Mutational analysis of a minibinder against a Dacrymycetaceae VOC domain-containing protein

The target was a VOC domain-containing protein from Dacrymycetaceae, possibly a single domain of it: MSAEPTFLVYLPVTDVAASVKWYTTAFGFKVNEATYHPSSYAHIYLGGPSAKESRAQLMLRKFPEAQRWEKEGDKVPVYDLMWDVTEKGKGKEVVDEWLAKVKHTGVKVDLQGTGAEDKEWGTRQFELKDPDGHRVTFYTYL

The starting design was a 66-residue minibinder: MELHIEVIVEGLENLDPNDPEDEPVVYVFATGDGYLFIVLGRRRDRDAIHKRIFARIRRLRREAAQ

The two are predicted to dock like this:
Amino acid sequence: MSAEPTFLVYLPVTDVAASVKWYTTAFGFKVNEATYHPSSYAHIYLGGPSAKESRAQLMLRKFPEAQRWEKEGDKVPVYDLMWDVTEKGKGKEVVDEWLAKVKHTGVKVDLQGTGAEDKEWGTRQFELKDPDGHRVTFYTYL
Amino acid sequence: MELHIEVIVEGLENLDPNDPEDEPVVYVFATGDGYLFIVLGRRRDRDAIHKRIFARIRRLRREAAQ
Repeated sequence: MSAEPTFLVYLPVTDVAASVKWYTTAFGFKVNEATYHPSSYAHIYLGGPSAKESRAQLMLRKFPEAQRWEKEGDKVPVYDLMWDVTEKGKGKEVVDEWLAKVKHTGVKVDLQGTGAEDKEWGTRQFELKDPDGHRVTFYTYL
Repeated sequence: MELHIEVIVEGLENLDPNDPEDEPVVYVFATGDGYLFIVLGRRRDRDAIHKRIFARIRRLRREAAQ
């Protein structure tokens, strides 16, 4: 078997179609059209030839249909997602290349801090907030 | 490939709902080589959580290489 383990992140969002537009425009995510329902649910992916084979997969689901925790009442926890963008044959500049691509889209992104930074814990990374305040970090190792 | 999964919940006692730095956050660290960490913690602890988890991953990789 040649497949590597992947994971799928379930993100609650307030407006599925708006979030799909943001992720596809800013980062080049693809949409699994077979399951896309713009009023309630999307399965989007990046980094592979299909959703099943992609290393980054998101399930965007509209709340309250996302089955919120009843004990907590009216808030969903904000997610902080770390996406490893390491490429063979590239050093830390791969992160700067991703940031340049994101900036070139013309979509206003909520860039945190001044851009890509080398962190004391051994990564180079930049961070964005999505439309619902979920943090998305693109990183590679120093 | 062997999977290493940790789920950690910390620092969520007695949160102040009026303090945005007390907001609960789900931190997800997934590597391409089989490490998955999920940390439920406070917004204020973000850098400390990042520092600890990346250090943990680095140590686990060194141990796996020996």

The site consisted of target strands and neighbouring loops. The binder's second strand paired with the target backbone at Val78, Asp80 and Met82, while its helix lay against target Met82, Trp121, Tyr139 and Tyr141. All structures and outcomes were computed, and none was measured in the laboratory. Each candidate was made from, and compared with, the best design so far, termed the parent.

1. Leu3Val shortened a binder loop residue that rested on target Pro5. The candidate ranked about level with the parent and was not kept. Valine only grazed target Phe7, suggesting that the original contact contributed little.

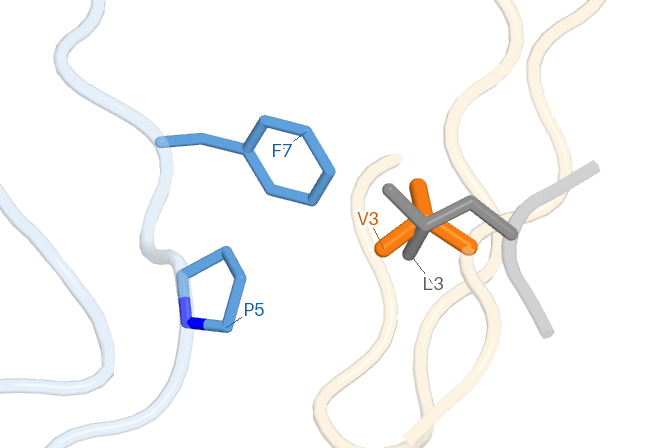
Leu3Val near target Pro5 and Phe7, with the old side chain in gray, the new one in orange and target residues in blue. Here and below, any dashes link polar atoms that lie close in one sampled model; a bond that most other predictions lack is treated as absent in the text.

2. Phe54Glu replaced a helix residue nestled among target Met82, Trp121, Thr123, Tyr139 and Tyr141. The mutation was predicted to impair binding and was discarded. The binder could no longer be placed reliably, probably because a carboxylate is costly to bury in a largely hydrophobic patch.

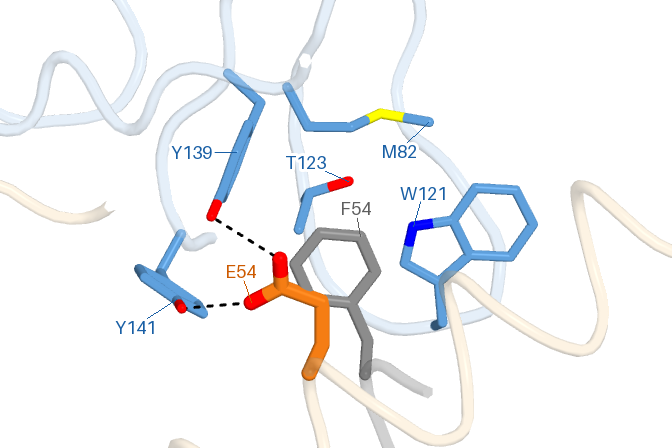
Phe54Glu with target Met82, Trp121, Thr123, Tyr139 and Tyr141.

3. Tyr27Phe removed the hydroxyl from a residue of the pairing strand that lay against target Asp80. Predicted binding was essentially unchanged, and the parent stayed. Phenylalanine kept the contact, so the hydroxyl appeared dispensable. Elsewhere, binder Val25 met target Val78, and binder Arg46 lost its hydrogen bond to target Thr137.

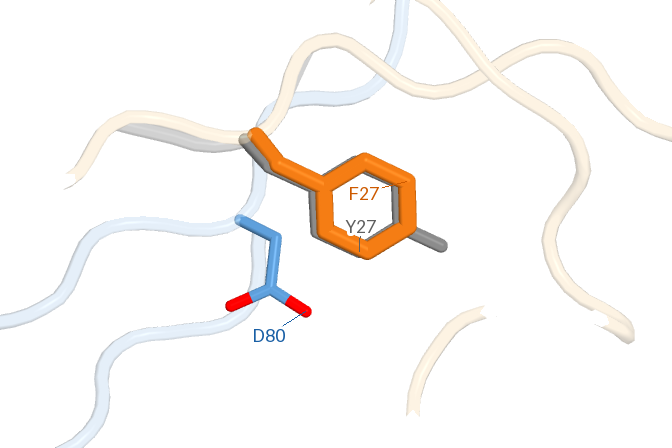
Tyr27Phe beside target Asp80.

4. Arg46Phe altered a helix residue that formed salt bridges with target Asp80 and Glu127 and a hydrogen bond to target Thr137, close to target Arg135. The candidate was inferior by the score and was dropped. No dependable binding arrangement emerged. Pairing with the two acids likely outweighed any repulsion between the arginines.

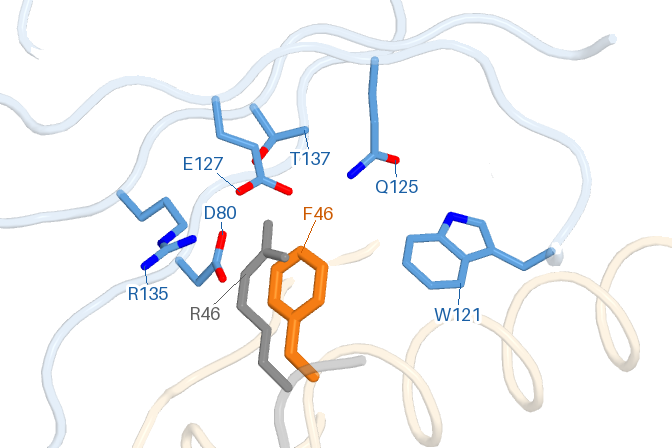
Arg46Phe among target Asp80, Glu127, Arg135 and Thr137.

5. Glu23Met changed a binder loop residue that only brushed target Val78. The ranking hardly moved, leaving the parent in place. Methionine did settle against Val78, but this added hydrophobic contact seemed to offer no net benefit.

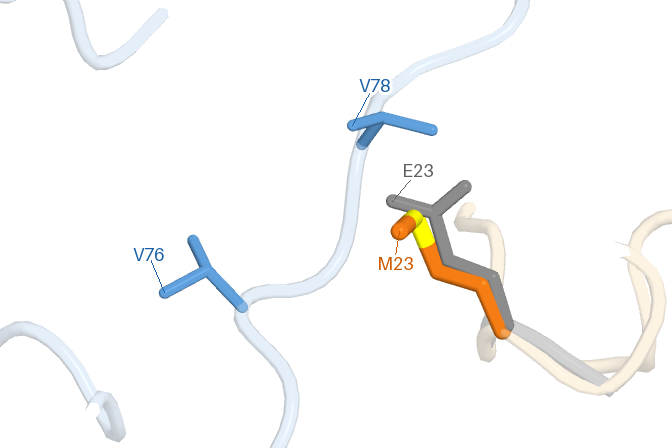
Glu23Met near target Val76 and Val78.

6. Arg62Glu reversed the charge of a helix residue with no persistent target contact. The candidate was an equivalent predicted binder and was not adopted. Glutamate likewise found no partner, which probably explained the tolerance, although binder Met1 gained a contact with target Glu4.

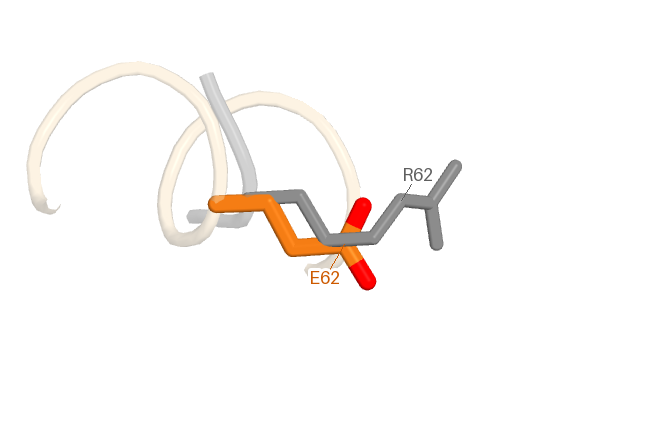
Arg62Glu, with no target residue near enough to be drawn.

7. Tyr27Gln exchanged the ring lying against target Asp80 for a flexible amide. It ranked worse and was rejected. Its position on the target was uncertain. Since phenylalanine had been tolerated, an aromatic ring may have supported the pairing strand or its packing.

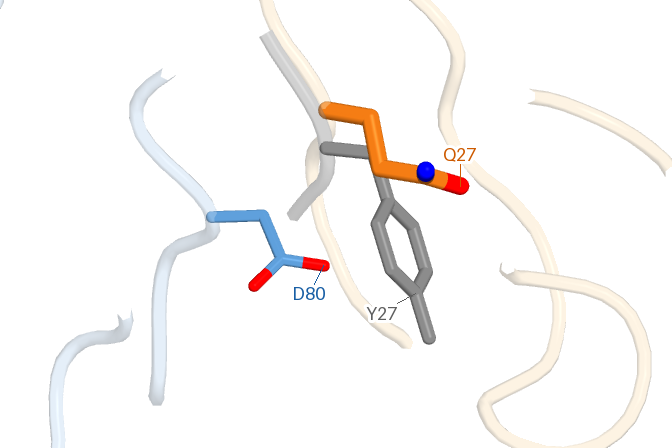
Tyr27Gln beside target Asp80.

8. Arg43Lys modified a binder loop residue that sat near the like charge of target Arg135. No clear change in binding was predicted, and the parent was retained. Lysine made only marginal contact with Arg135 but remained positive, so some repulsion may have persisted.

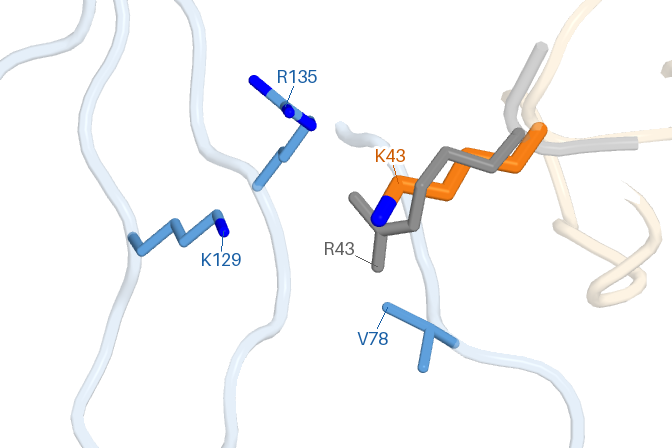
Arg43Lys with target Val78, Lys129 and Arg135.

9. Gly32Pro + Leu36Tyr changed a loop glycine that skimmed target Glu4 and Arg55, and a third-strand leucine without lasting target contact. The pair was predicted to improve binding, and this candidate became the parent. Proline lay against target Arg55 and Asp84, tyrosine reached target Phe7, and binder Val25 gained contact with target Val78. The broader packing plausibly helped, though neither mutation could be credited alone.

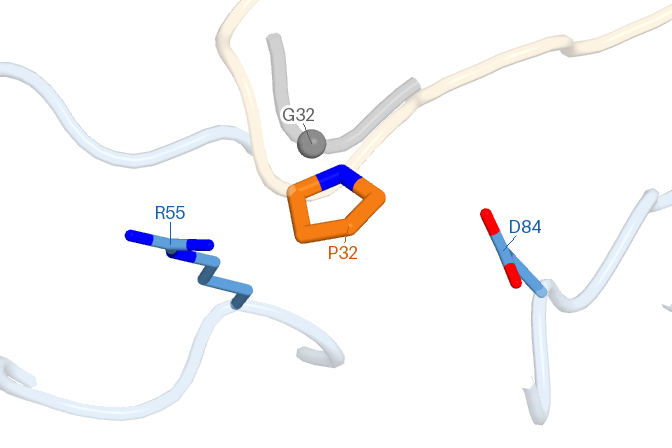
Gly32Pro with target Arg55 and Asp84.

10. Met1Trp enlarged the binder's first residue, which had no stable target contact in the new parent. The candidate was comparable by the score and was set aside. Tryptophan rested on target Pro5, but any benefit may have been offset as binder Val25 left target Val78 and binder Arg61 lost its hydrogen bond to target Tyr141.

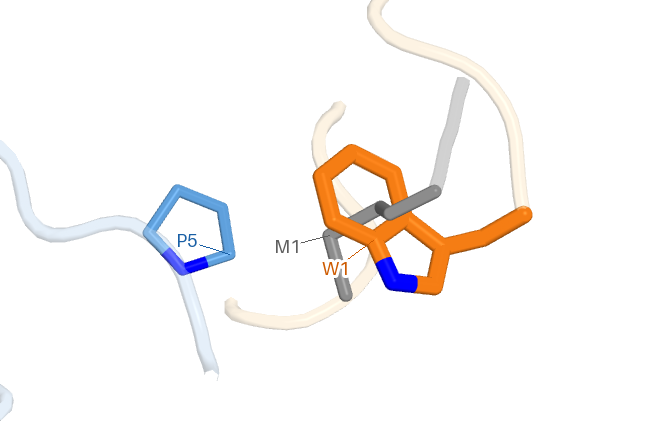
Met1Trp near target Pro5, with the old binder superimposed on the new pose.

11. Arg43Val put a small neutral side chain in place of the arginine near target Arg135. This candidate was a better predicted binder and was carried forward. Valine scarcely reached Arg135, and binder Pro32 lost its packing against target Arg55. As lysine had made no difference, relief of charge repulsion was a likelier explanation than new contact.

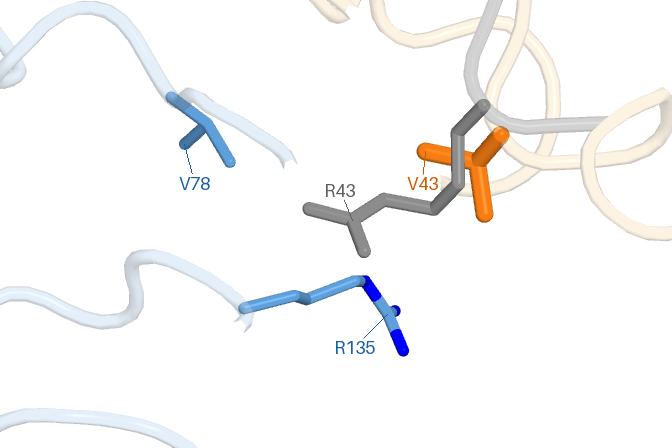
Arg43Val with target Val78 and Arg135.

12. Val25Glu introduced an acid where the pairing strand leaned on target Val78 and Tyr79. It ranked far worse, and the parent stood. The model found no convincing placement for the binder. Glutamate probably suited these hydrophobic neighbours poorly, and it also favors strand structure less than valine does.

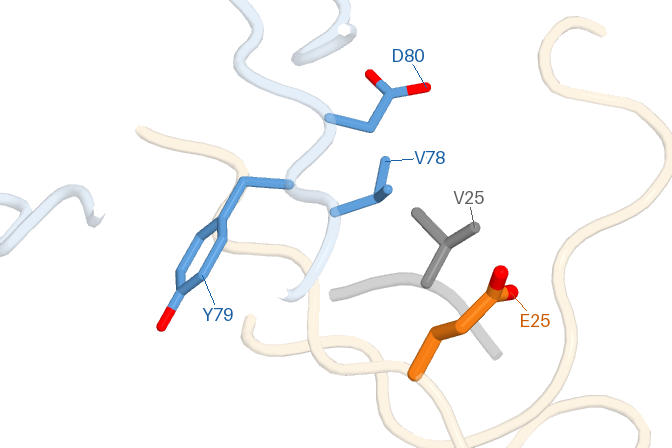
Val25Glu overlaid on the parent's pose, with target Val78, Tyr79 and Asp80.

13. Val25Leu + Phe29Tyr enlarged two strand residues, the first touching target Val78 and Tyr79 and the second target Met82. The combination was predicted to diminish binding and was not kept. Those contacts survived, leucine also reached target Asp80, and binder Ala30 gained a backbone hydrogen bond with target Met82. However, binder Val26 lost its backbone bond with target Val78, and binder Val28 and Ala30 parted from target Phe7. The extra bulk may have shifted the strand, through either mutation or both.

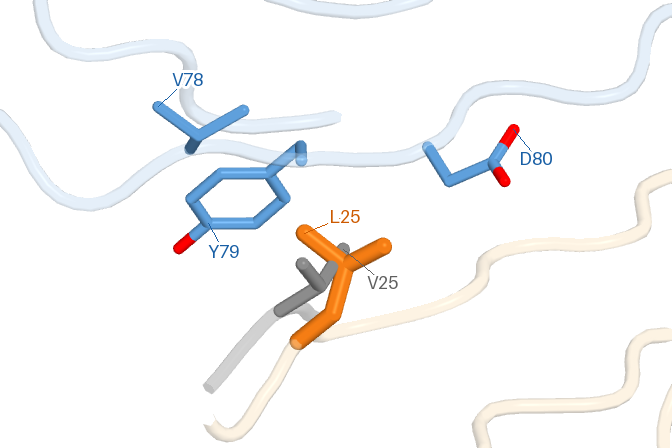
Val25Leu with target Val78, Tyr79 and Asp80.

14. Tyr27Glu + Val28Ile replaced the ring against target Asp80 and a valine that touched target Phe7 and Leu81 while pairing with the target backbone. The candidate was a poorer predicted binder and was discarded. Isoleucine preserved the valine's interactions and added target Val9 and Tyr79, whereas glutamate brought a negative charge beside Asp80. Binder Arg61 also lost its hydrogen bond to target Tyr141. Repulsion and loss of the ring would fit the earlier results at position 27, but isoleucine was not tested alone.

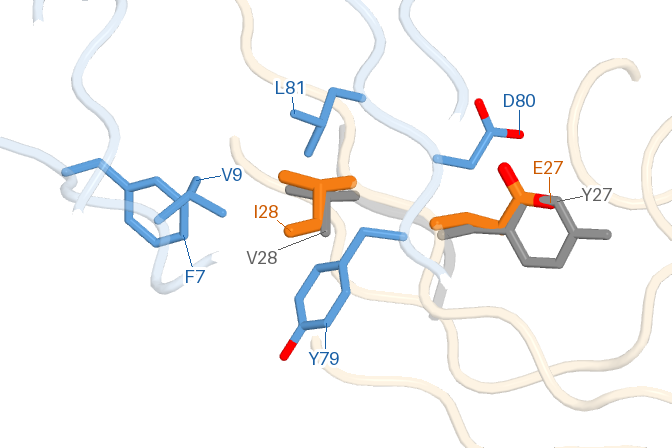
Tyr27Glu + Val28Ile with target Phe7, Val9, Tyr79, Asp80 and Leu81.

15. Pro32Gln changed the loop residue resting on target Asp84. The candidate was far superior by the score and became the parent. Glutamine hydrogen-bonded to target Arg55 and to the backbone of target Asp84 and Thr86, while its own backbone bonded to Asp84. Binder Ala30 gained a backbone bond with target Met82 and traded target Phe7 for Trp83, although binder Arg61 lost its bond to target Tyr141. Unlike proline, glutamine can donate hydrogen bonds from both backbone and side chain, which probably secured this end of the strand pairing.

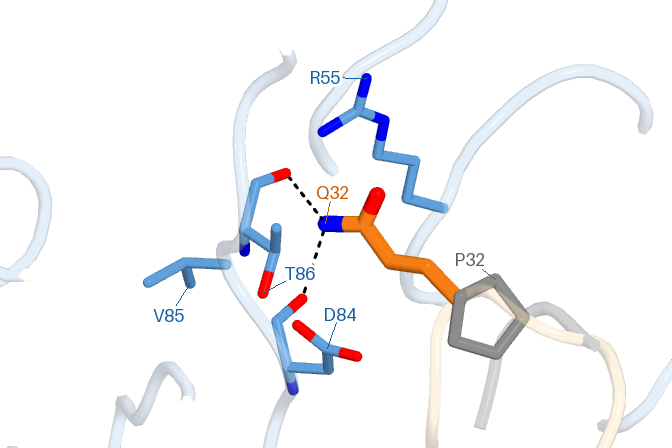
Pro32Gln with target Arg55, Asp84, Val85 and Thr86.

16. Val26Ile + Phe54Val altered a strand residue that paired with target Val78 and Asp80 and touched Tyr79, together with the helix ring in the target's aromatic patch. The pair was predicted to impair binding severely and was rejected. Isoleucine kept the strand contacts, but valine reached only target Trp121, Thr123 and Tyr141, losing Met82 and Tyr139. The salt bridge from binder Lys51 to target Glu120 also disappeared. An underfilled patch seemed the likeliest cause, though the mutations were not separated.

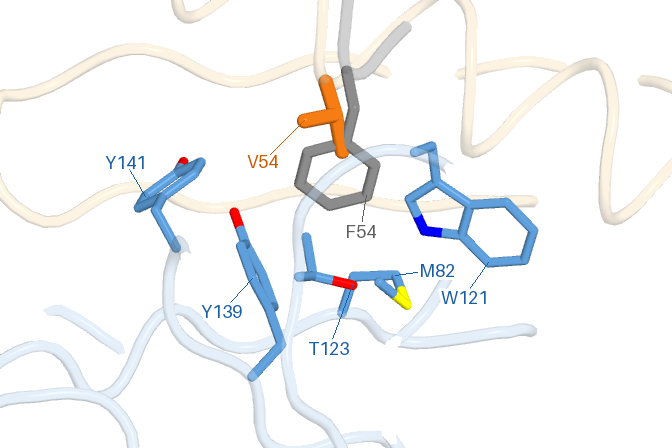
Phe54Val with target Met82, Trp121, Thr123, Tyr139 and Tyr141.

17. Ile57Arg placed a charge at a helix position lying against target Tyr141. It ranked worse, so isoleucine stayed. Arginine kept that contact and added a hydrogen bond, but binder Arg61 no longer rested on Tyr141 and binder Leu3 left target Thr6. The two arginines, a helical turn apart, may have competed for the same tyrosine.

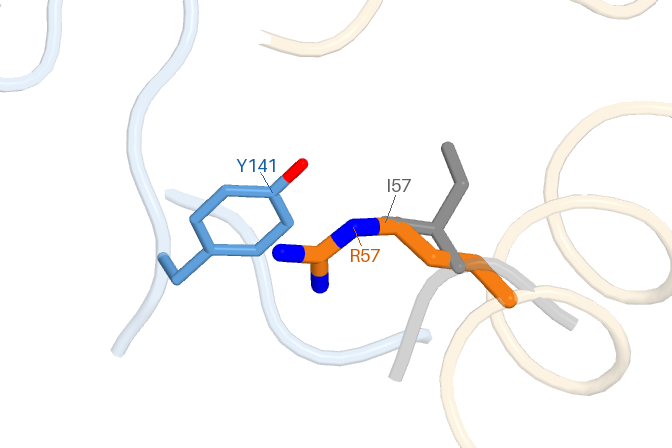
Ile57Arg beside target Tyr141.

18. Asp47Ala trimmed a helix residue in contact with target Trp121. Predicted binding remained much the same, and the mutation was not adopted. Alanine made only glancing contact with the tryptophan, suggesting that the aspartate's packing mattered little.

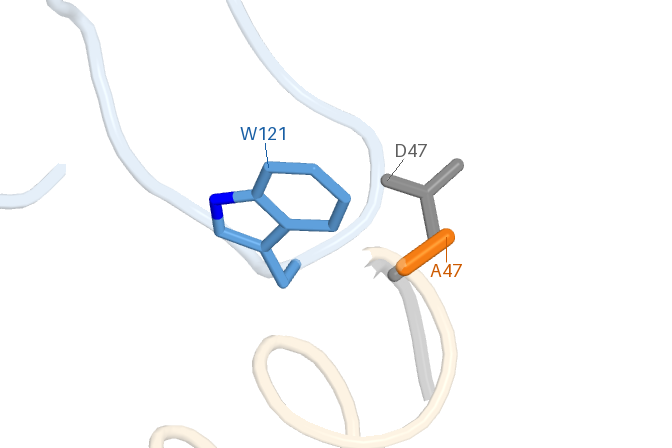
Asp47Ala beside target Trp121.

The best design was candidate 15, which carried Gly32Gln + Leu36Tyr + Arg43Val relative to the start and ranked far better than it: MELHIEVIVEGLENLDPNDPEDEPVVYVFATQDGYYFIVLGRVRDRDAIHKRIFARIRRLRREAAQ

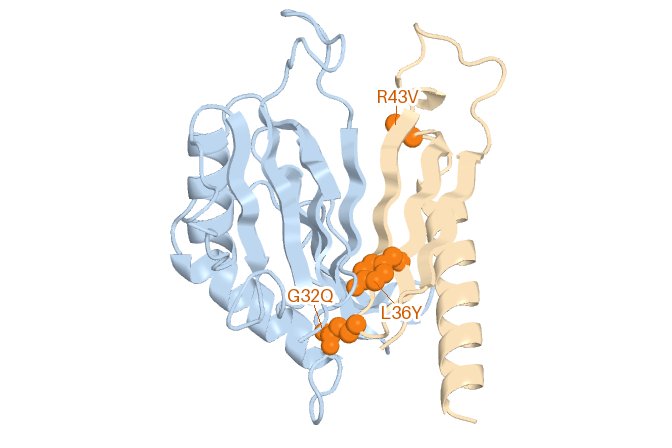
The final complex, with the target in pale blue, the binder in pale orange and side chains that differ from the start as orange spheres.

Overall, the predictions favored a binder strand whose residues 26, 28 and 30 paired with the target backbone from Val78 to Asp84. Along this stretch of the binder they favored valine at 25, an aromatic ring at 27 and, most clearly, glutamine at 32 to hydrogen-bond with target Arg55, Asp84 and Thr86. Binder Tyr36 covered target Phe7, although its separate contribution was unknown. On the helix, they favored arginine at 46 for target Asp80 and Glu127, phenylalanine at 54 to fill the aromatic patch, and isoleucine over arginine at 57. A neutral residue was preferred at binder position 43, near target Arg135. The changes to avoid, by these predictions, were acids at binder positions 25 and 54, loss of the ring at 27 or the arginine at 46 and, less certainly, a small side chain at 54 or added bulk at 25 and 29 together.